Student: The target is LscR, with this sequence: MQTTGSHGMNEILDQLRKEFATPCPSLSAVRERYFSHLSNDRNLLRKINAGRIDLKVSRTGGSRQGHPFVYLHDLAKYLSAIVTNRAA

The starting binder is an antibody Fv: VH: QVHLVQSGAEVKKPGASVKVSCKASGYPKKFYVIHWVRQAPGQRLEWMGWIIPPFGIIRYSQKFQDRVTITRDTSASTAYMELSSLRSEDTAVYYCALEDLVDEYGGFQIWGQGTMVTVSS VL: DIVMTQSPDSLAVSLGERATINCKSSQNLLNSKLQRNYLAWYQQKPGQPPKLLFYWASTRSSGVPDRFSGSGSGTDFTLTISSLQAEDVAVYYCHQSLSTRSTFGGGTKVEIK

Folding the sequences together gives this model.
């Protein structure tokens, strides 16, 4: 029996796949569902860039000017890190 | 306003089970933890386990893992803790508490009012 | 499990004097990436649920009076009441949430001398 770590990752990822129609939802779609206390994407990005929210954000075309989106595996990693291993 | 409202006091005989409910009302976020914590009269707080209701992920304390079952009903915004094979030393107040999982706040910010469970022969 | 040790078990302090409560953990509670100690303090009065005072060791919860302060890092933490008031009579608990199995200290009862 595993006590921590990967035990919750598959459950989180499976649930996220049911909630989003794509493996790479927009940052806005992620914010509206999981960061709804933040009123706009700029506030969320500011907290991510400041290191307060450890969420990897990707951009279309790999450019800083591209539209921000989040791979579901990165969202799942963020959600699991909060509750599965806070030492890392 | 965010509230955790627990079910009422229970009196049980040894060997029975008790199921305590905890309803979360007014909490706007989908990603949170409900913890169960008990306190026998005059004793320390004792963590029993948690559930992440949207995801159904559960962890139990080592002490209680063989006798406690935590469940949820997401349509009713309610978590449940069931303790089986009750003994007199299980007489305690049972609390539920909410932890915000988004990295803006820490600690158990919101507590239920507590549910007194008395186990007597 | 991470063991949380509080001292003293009880403390009698005159009104207006300083009360100091110590908490030691068996493991380092600092997350180095986030620079957060996963240590919280709770106040509990008879017949009431616990009330959060501090999280991340030193971050004040809303509505907590300025006379309370939380400090420390790693394995050693302190809750200080700079000028004890009558309403501060309670039991105080430290709590770690670094592990997925969180644990509480044994509590410190603060009374008026």
């Amino acid at each position: 029996m595993q006590t921590t770590g990967s035990h919750g990752m598959n459950e989180i990822l499976d649930q996220l796949r049911k909630e989003f129609a794509t493996p790479c939802p927009s940052l806005s779609a992620v914010r509206e569902r999981y960061f709804s206390h933040l009123s706009n994407d700029r506030n969320l990005l500011r907290k991510i860039n400041a290191g307060r929210i450890d969420l990897k954000v990707s951009r279309t075309g790999g450019s800083r000017q591209g539209h921000p989106f989040v791979y579901l595996h990165d969202l799942a990693k963020y959600l699991s890190a909060i509750v599965t291993n806070r030492a890392a | 306003q965010v509230h955790l409202v627990q079910s009422g006091a229970e009196v049980k005989k040894p060997g029975a089970s008790v199921k305590v409910s905890c309803k979360a009302s007014g909490y706007p976020k989908k990603f949170y933890v409900i913890h169960w914590v008990r306190q026998a009269p005059g004793q320390r707080l004792e963590w029993m386990g948690w559930i992440i209701p949207p995801f159904g992920i559960i962890r139990y304390s080592q002490k209680f893992q063989d006798r406690v079952t935590i469940t949820r009903d997401t349509s009713a915004s309610t978590a449940y803790m069931e303790l089986s094979s009750l003994r007199s030393e299980d007489t305690a107040v049972y609390y539920c508490a909410l932890e915000d999982l988004v990295d803006e706040y820490g600690g158990f910010q919101i507590w239920g009012q507590g549910t007194m469970v008395t186990v007597s022969s | 499990d991470i063991v949380m040790t509080q001292s003293p078990d009880s403390l009698a302090v005159s009104l207006g004097e300083r009360a100091t409560i110590n908490c030691k953990s068996s493991q380092n509670l600092l997350n180095s990436k986030l620079q957060r100690n996963y240590l919280a303090w709770y106040q509990q009065k008879p017949g009431q649920p616990p009330k959060l005072l501090f999280y991340w060791a030193s971050t004040r919860s809303s509505g907590v009076p300025d006379r309370f302060s939380g400090s420390g890092s790693g394995t050693d933490f302190t809750l200080t009441i700079s000028s004890l008031q009558a309403e501060d009579v309670a039991v105080y608990y430290c709590h770690q949430s670094l592990s997925t199995r969180s644990t509480f200290g044994g509590g410190t009862k603060v009374e008026i001398k």

Where do they meet?

Tutor: Mostly on target helices carrying I12, Y34, L79, I82, V83 and R86, and a loop carrying H37. Numbering runs sequentially along each chain, without an antibody scheme. All structures and binding outcomes here are computer predictions, not measurements.

Student: Heavy-chain R59 hydrogen-bonds to target T3's backbone, heavy-chain V102 rests on target F35 and H37, and light-chain Y38 on target R86. If we make heavy-chain R to L at position 59 and V to I at position 102, plus light-chain Y to F at position 38, do we lose predicted affinity?

Tutor: Yes, it falls sharply. No reliable pose emerges, so no single substitution can be blamed.

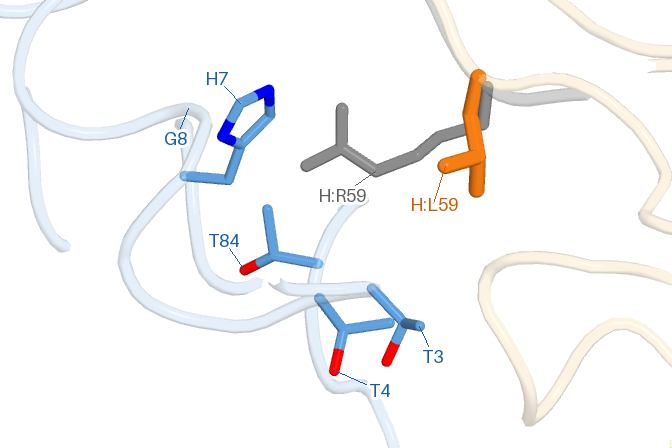
Heavy-chain R to L at position 59, overlaid on the earlier pose near target T3 and T4, with the old side chain gray, the new orange and the target blue. Each close-up shows one of several predicted models, with close polar atoms joined by dashes; the text follows the consensus of the predictions, so the two can differ.

Student: Is heavy-chain R to H at position 59, at that same T3 contact, harmful or helpful?

Tutor: Neither, the predictions suggest. Histidine only grazes T3, so the hydrogen bond seems dispensable.

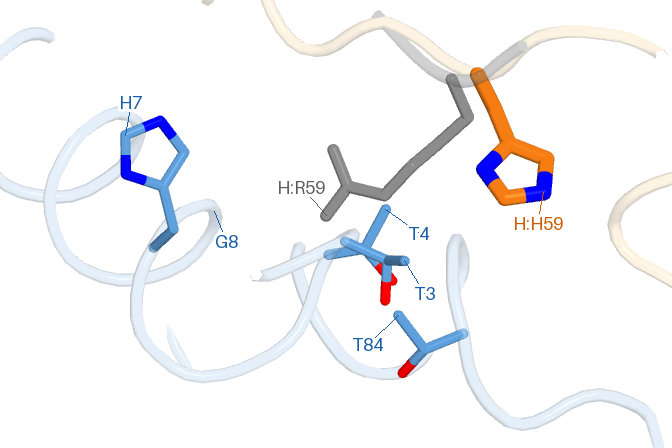
Heavy-chain R to H at position 59, near target T3 and T4.

Student: Heavy-chain P54 grazes target Q15, heavy-chain E104 contacts target H37 and salt-bridges K47, and light-chain L34 skims target G51. With heavy-chain P to V at position 54 and E to Y at position 104, plus light-chain L to Y at position 34, would modelled binding remain the same?

Tutor: No, it would decrease. The valine brushes target Q15 and Y34, and the light-chain tyrosine meets target D54, but heavy-chain Y104 finds no lasting partner. Losing the salt bridge may contribute.

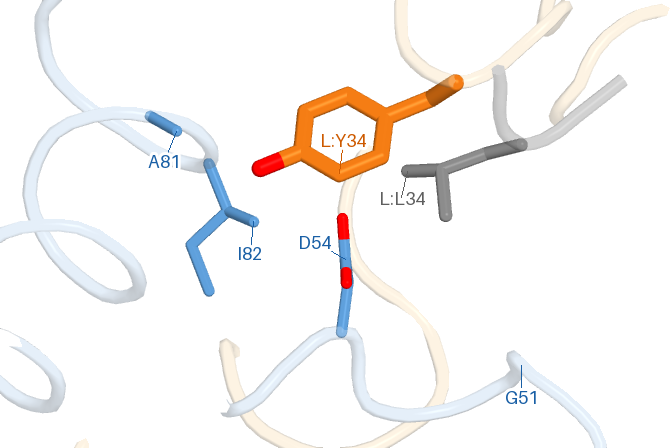
Light-chain L to Y at position 34, near target G51 and D54.

Student: Heavy-chain F55 lies against target I12, Q15 and Y34. With F to L at position 55, does the binder become less sticky in the model?

Tutor: Yes, less sticky. Leucine loses I12 and scarcely reaches the others. This patch probably suits a broad aromatic ring.

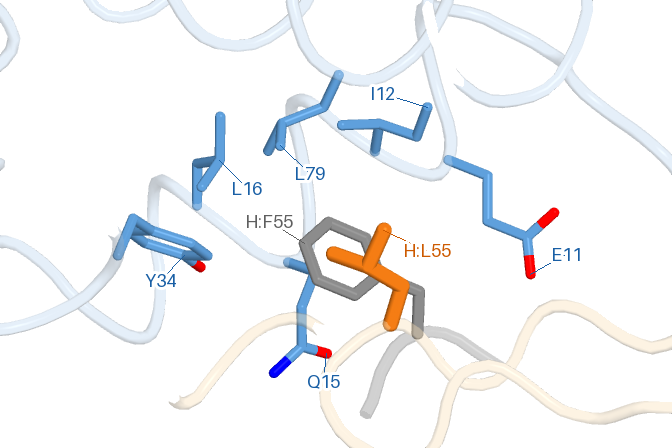
Heavy-chain F to L at position 55, near target I12, Q15 and Y34.

Student: Heavy-chain I52 touches target V83. Does the variant with I to L at position 52 lose predicted affinity?

Tutor: No, it is preserved. Leucine makes no stable contact, so this bit of packing appears expendable.

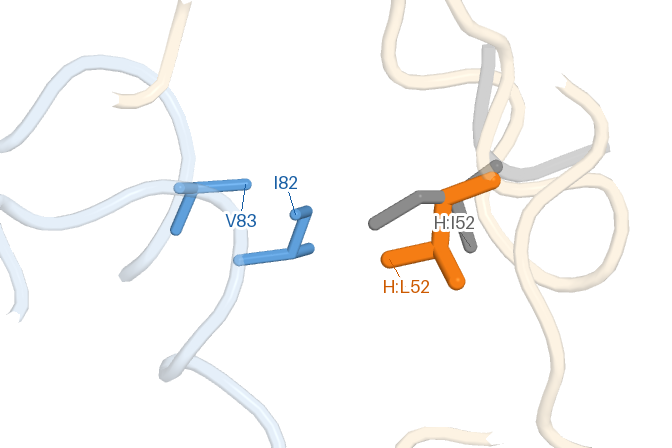
Heavy-chain I to L at position 52, near target I82 and V83.

Student: Light-chain T100 rests on target T84. If we make T to A at position 100, do we lose computed affinity?

Tutor: No, it is kept. Alanine nestles against target R86 with a backbone-to-backbone hydrogen bond, perhaps offsetting the bonds that light-chain N31 and S97 lose to R86.

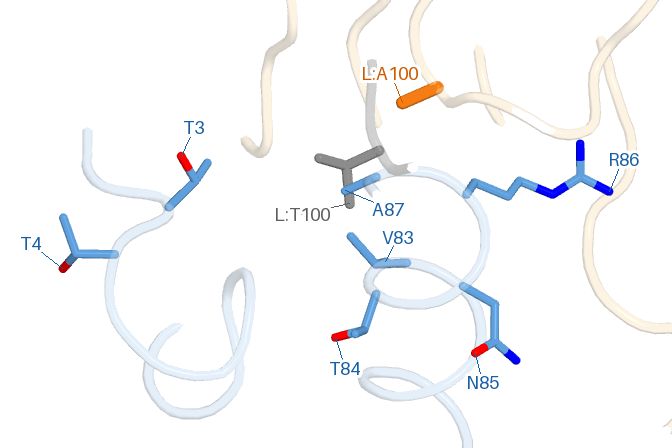
Light-chain T to A at position 100, near target T84 and R86.

Student: Heavy-chain K29 brushes target H37. Is K to S at position 29 harmful or helpful?

Tutor: Neither, by prediction. Serine just skims target S36, trading one marginal contact for another.

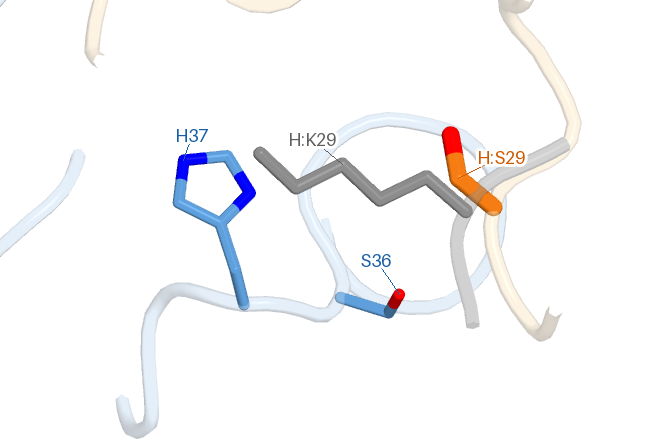
Heavy-chain K to S at position 29, near target S36 and H37.

Student: Heavy-chain V33 has no lasting target contact. If V to L at position 33 were the only difference, would binding remain the same?

Tutor: No, it is predicted to increase, and this becomes the parent sequence. Leucine has no lasting contact either, so contacts don't explain the gain.

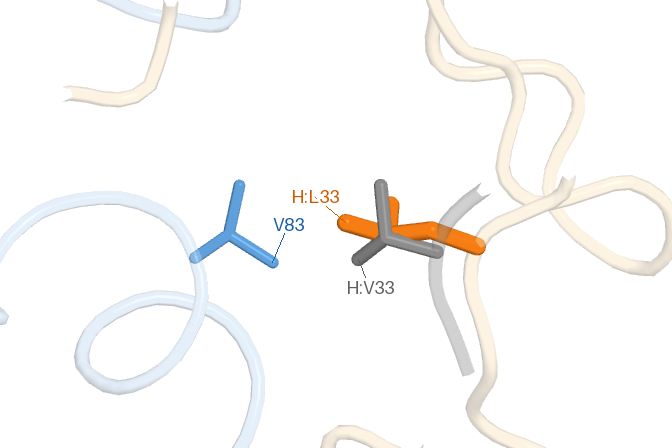
Heavy-chain V to L at position 33, near target V83.

Student: Heavy-chain F31 sits among target I12, Y34, L79, I82 and V83. Light-chain R36 is near the like-charged target R52, and light-chain Y38 touches target R86. With heavy-chain F to M at position 31, plus light-chain R to K at position 36 and Y to S at position 38, is the binder predicted to be less sticky?

Tutor: Yes, less sticky. The pose moves, methionine keeps only L79, and neither new light-chain residue holds the target. Lost hydrophobic packing is a plausible cause, though this trial cannot isolate it.

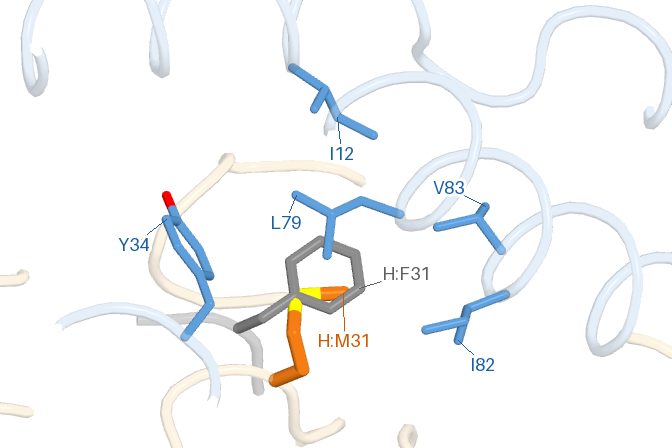
Heavy-chain F to M at position 31, near target Y34, L79 and I82.

Student: Heavy-chain F55 covers target I12, Q15 and Y34, heavy-chain L101 touches target I82, and light-chain N31 bonds to target R86's backbone. Do heavy-chain F to Y at position 55 and L to S at position 101, with light-chain N to T at position 31, cost affinity?

Tutor: Yes, predicted affinity is lost. Tyrosine keeps I12 and Q15 and hydrogen-bonds to Y34, but serine hardly reaches I82 and threonine loses the backbone bond. Those losses may outweigh the new bond.

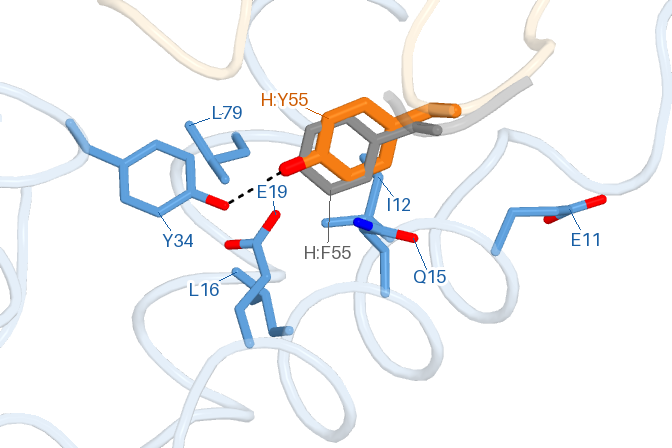
Heavy-chain F to Y at position 55, near target I12, Q15 and Y34.

Student: Heavy-chain I57 lies on target E11 and I12. If we make I to F at position 57, do we lose affinity?

Tutor: Yes, predicted affinity falls steeply. The ring touches target G8, I12 and V83, which hardly explains the drop. It may be too bulky here.

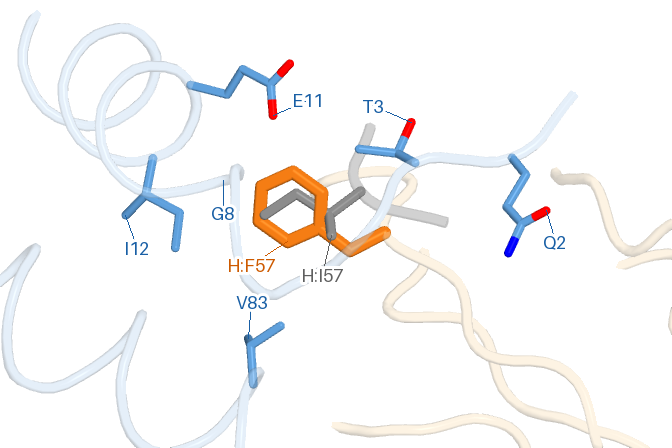
Heavy-chain I to F at position 57, near target G8, I12 and V83.

Student: Light-chain L34 now skims target R52. Is L to D at position 34 harmful or helpful?

Tutor: Helpful, the model suggests, and it joins the parent sequence. Aspartate makes no stable contact, and light-chain N31, Y38 and S97 lose contacts with target R86, but heavy-chain E104 gains a salt bridge to R52. Negative charge may suit this basic neighborhood.

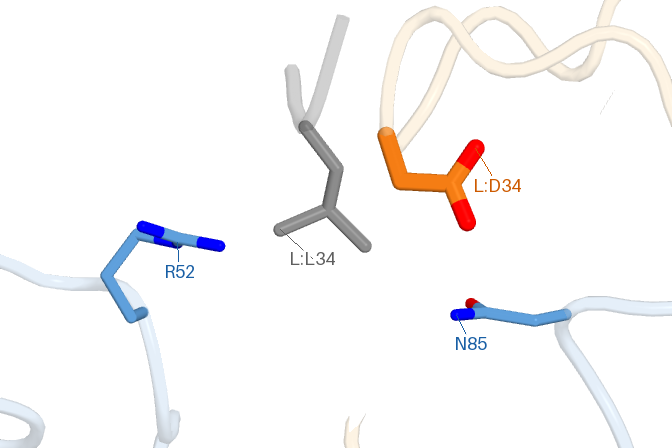
Light-chain L to D at position 34, near target R52 and N85.

Student: Heavy-chain K30 touches target Y34, F31 contacts target Y34, L79, I82 and V83, and F55 meets target I12, Q15, L16 and Y34. With heavy-chain K to G at position 30, F to I at position 31 and F to M at position 55, would binding remain the same?

Tutor: No, a large decrease is predicted, and the pose changes. Glycine makes a backbone bond to target R33, but isoleucine loses I82 and V83, and methionine trades L16 and Y34 for L79. Removing both rings probably loosens the hydrophobic core.

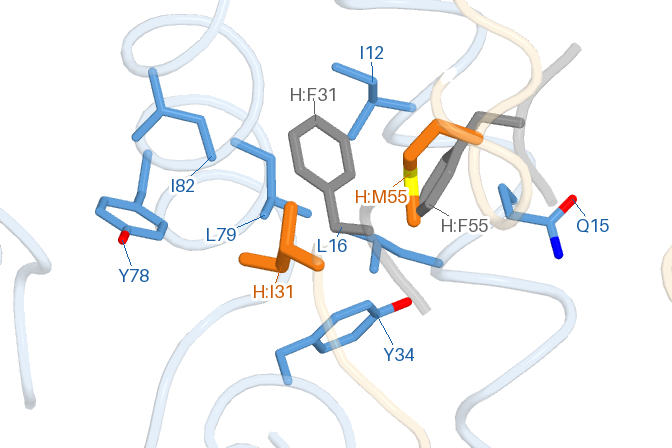
Heavy-chain F to M at position 55 and F to I at position 31, near target I12, Y34 and L79.

Student: Heavy-chain K29 hydrogen-bonds to target H37, heavy-chain P54 grazes target Q15, and light-chain K33 grazes target N85. With heavy-chain K to R at position 29 and P to H at position 54, plus light-chain K to Y at position 33, does the binder become less sticky?

Tutor: No, stickier by prediction, and all three enter the parent sequence. Arginine only brushes target S36 and H37, while tyrosine settles on N85. Histidine lies against target Q15, E19 and Y34, hydrogen-bonding to the latter two. A polar ring plausibly suits that edge, but its share of the gain is unknown.

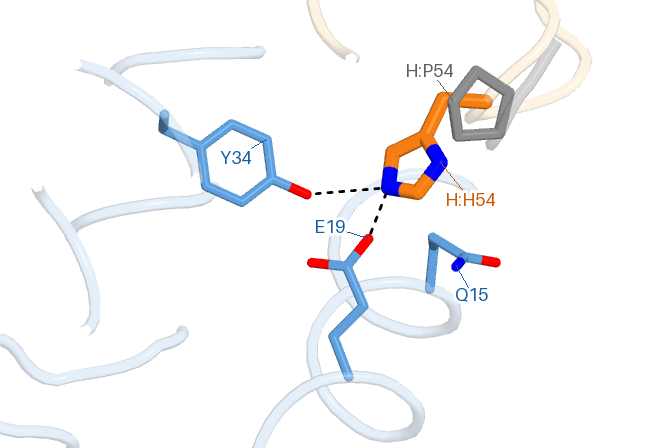
Heavy-chain P to H at position 54, near target Q15, E19 and Y34.

Student: Heavy-chain G56 has no stable contact, heavy-chain V102 touches target H37, and light-chain S99 skims target R86. Do heavy-chain G to N at position 56 and V to A at position 102, with light-chain S to Q at position 99, cost affinity?

Tutor: No, predicted affinity rises, giving a new parent sequence. Asparagine grazes target T4, glutamine grazes target A88, and alanine retains H37. The gain may be indirect: heavy-chain Y105 now reaches H37, and light-chain T100 bonds to A88's backbone.

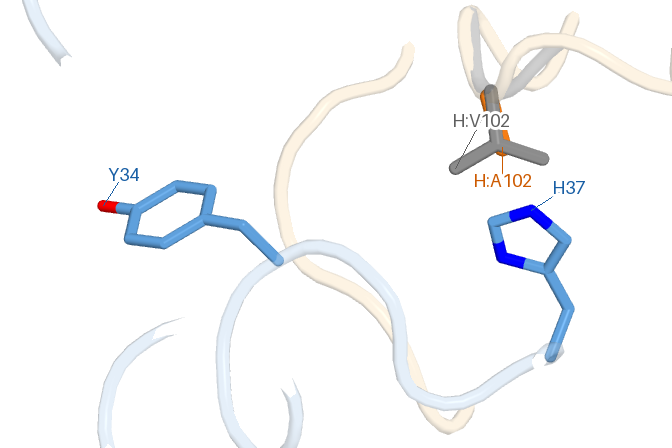
Heavy-chain V to A at position 102, near target Y34 and H37.

Student: Heavy-chain F31 still contacts target Y34, L79, I82 and V83. If we make F to M at position 31 alone, do we lose affinity?

Tutor: Yes, computed affinity falls. Methionine keeps only L79 and I82. The flexible chain apparently covers this surface less well than a ring.

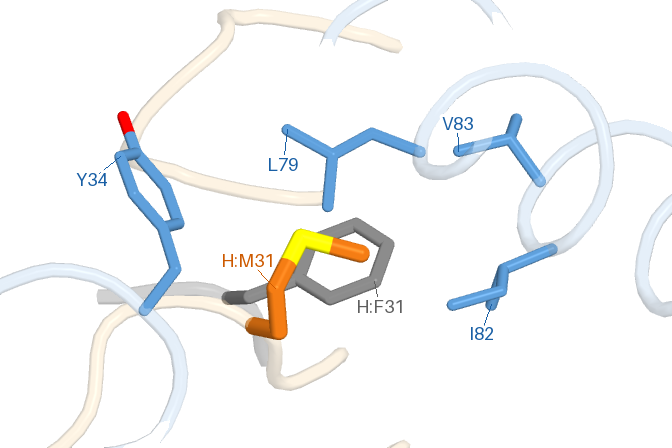
Heavy-chain F to M at position 31, near target Y34, L79, I82 and V83.

Student: Light-chain Y38 now hydrogen-bonds to target N85. Is Y to S at position 38 harmful or helpful on its own?

Tutor: Neither, in the model. Serine loses the contact, while light-chain Y33 picks up target A81. That bond seems optional.

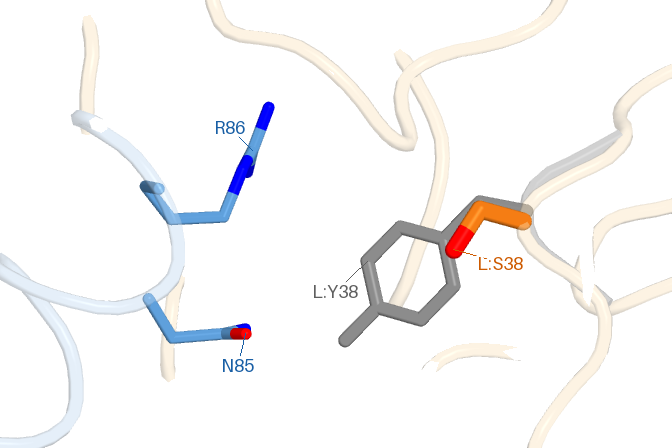
Light-chain Y to S at position 38, near target N85 and R86.

Student: Heavy-chain F55 covers target I12, Q15, Y34 and L79, E99 salt-bridges target R86, and L101 touches target I82. With heavy-chain F to V at position 55, E to Y at position 99 and L to Y at position 101, would binding remain the same?

Tutor: No, it is predicted to drop greatly, with a displaced pose. Heavy-chain Y101 bonds to target Y34's backbone and meets Y78, L79 and I82. But valine loses Y34 and L79, and the R86 salt bridge disappears, which together probably cost more.

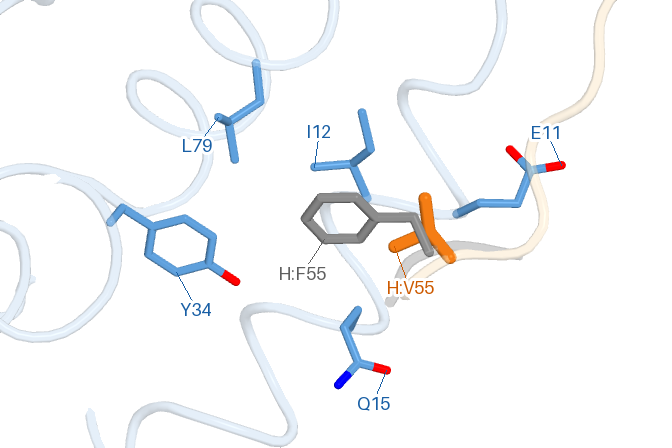
Heavy-chain F to V at position 55, near target I12, Q15, Y34 and L79.

Student: Which design is best overall?

Tutor: The parent sequence that took heavy-chain N56 and A102 and light-chain Q99, along with the earlier gains. It has a confidently modelled interface and is predicted to bind far better than the start: VH: QVHLVQSGAEVKKPGASVKVSCKASGYPRKFYLIHWVRQAPGQRLEWMGWIIPHFNIIRYSQKFQDRVTITRDTSASTAYMELSSLRSEDTAVYYCALEDLADEYGGFQIWGQGTMVTVSS VL: DIVMTQSPDSLAVSLGERATINCKSSQNLLNSYDQRNYLAWYQQKPGQPPKLLFYWASTRSSGVPDRFSGSGSGTDFTLTISSLQAEDVAVYYCHQSLQTRSTFGGGTKVEIK

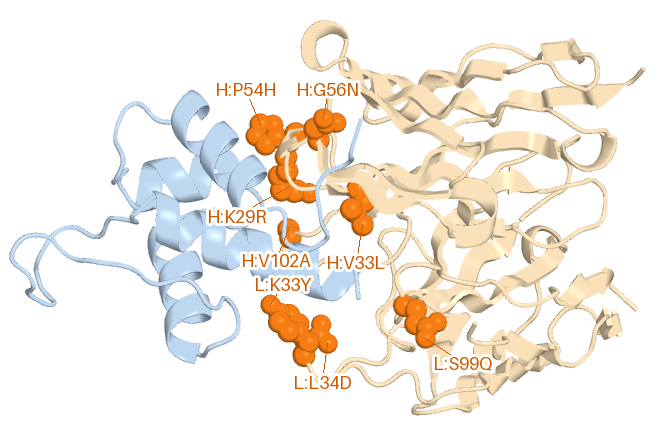
The final complex, with the target pale blue, the binder pale orange and the changed side chains as orange spheres.

Student: So what does this target want?

Tutor: The predictions favor aromatic rings at heavy-chain 31 and 55, covering target I12, Y34, L79, I82 and V83. Around them they favor isoleucine over phenylalanine at heavy-chain 57, leucine at heavy-chain 33 and aspartate at light-chain 34.

The best design also pairs heavy-chain H54 with target E19 and Y34, heavy-chain L101 with target I82, heavy-chain E99 with target R86, and heavy-chain D103 and E104 with target K47, though none of these is tested alone. Heavy-chain 29, 52 and 59 and light-chain 38 and 100 each tolerate a substitution.

The predictions argue against replacing either central ring with a nonaromatic side chain, adding a ring at heavy-chain 57 and, less certainly, removing the acids that face the target's basic residues.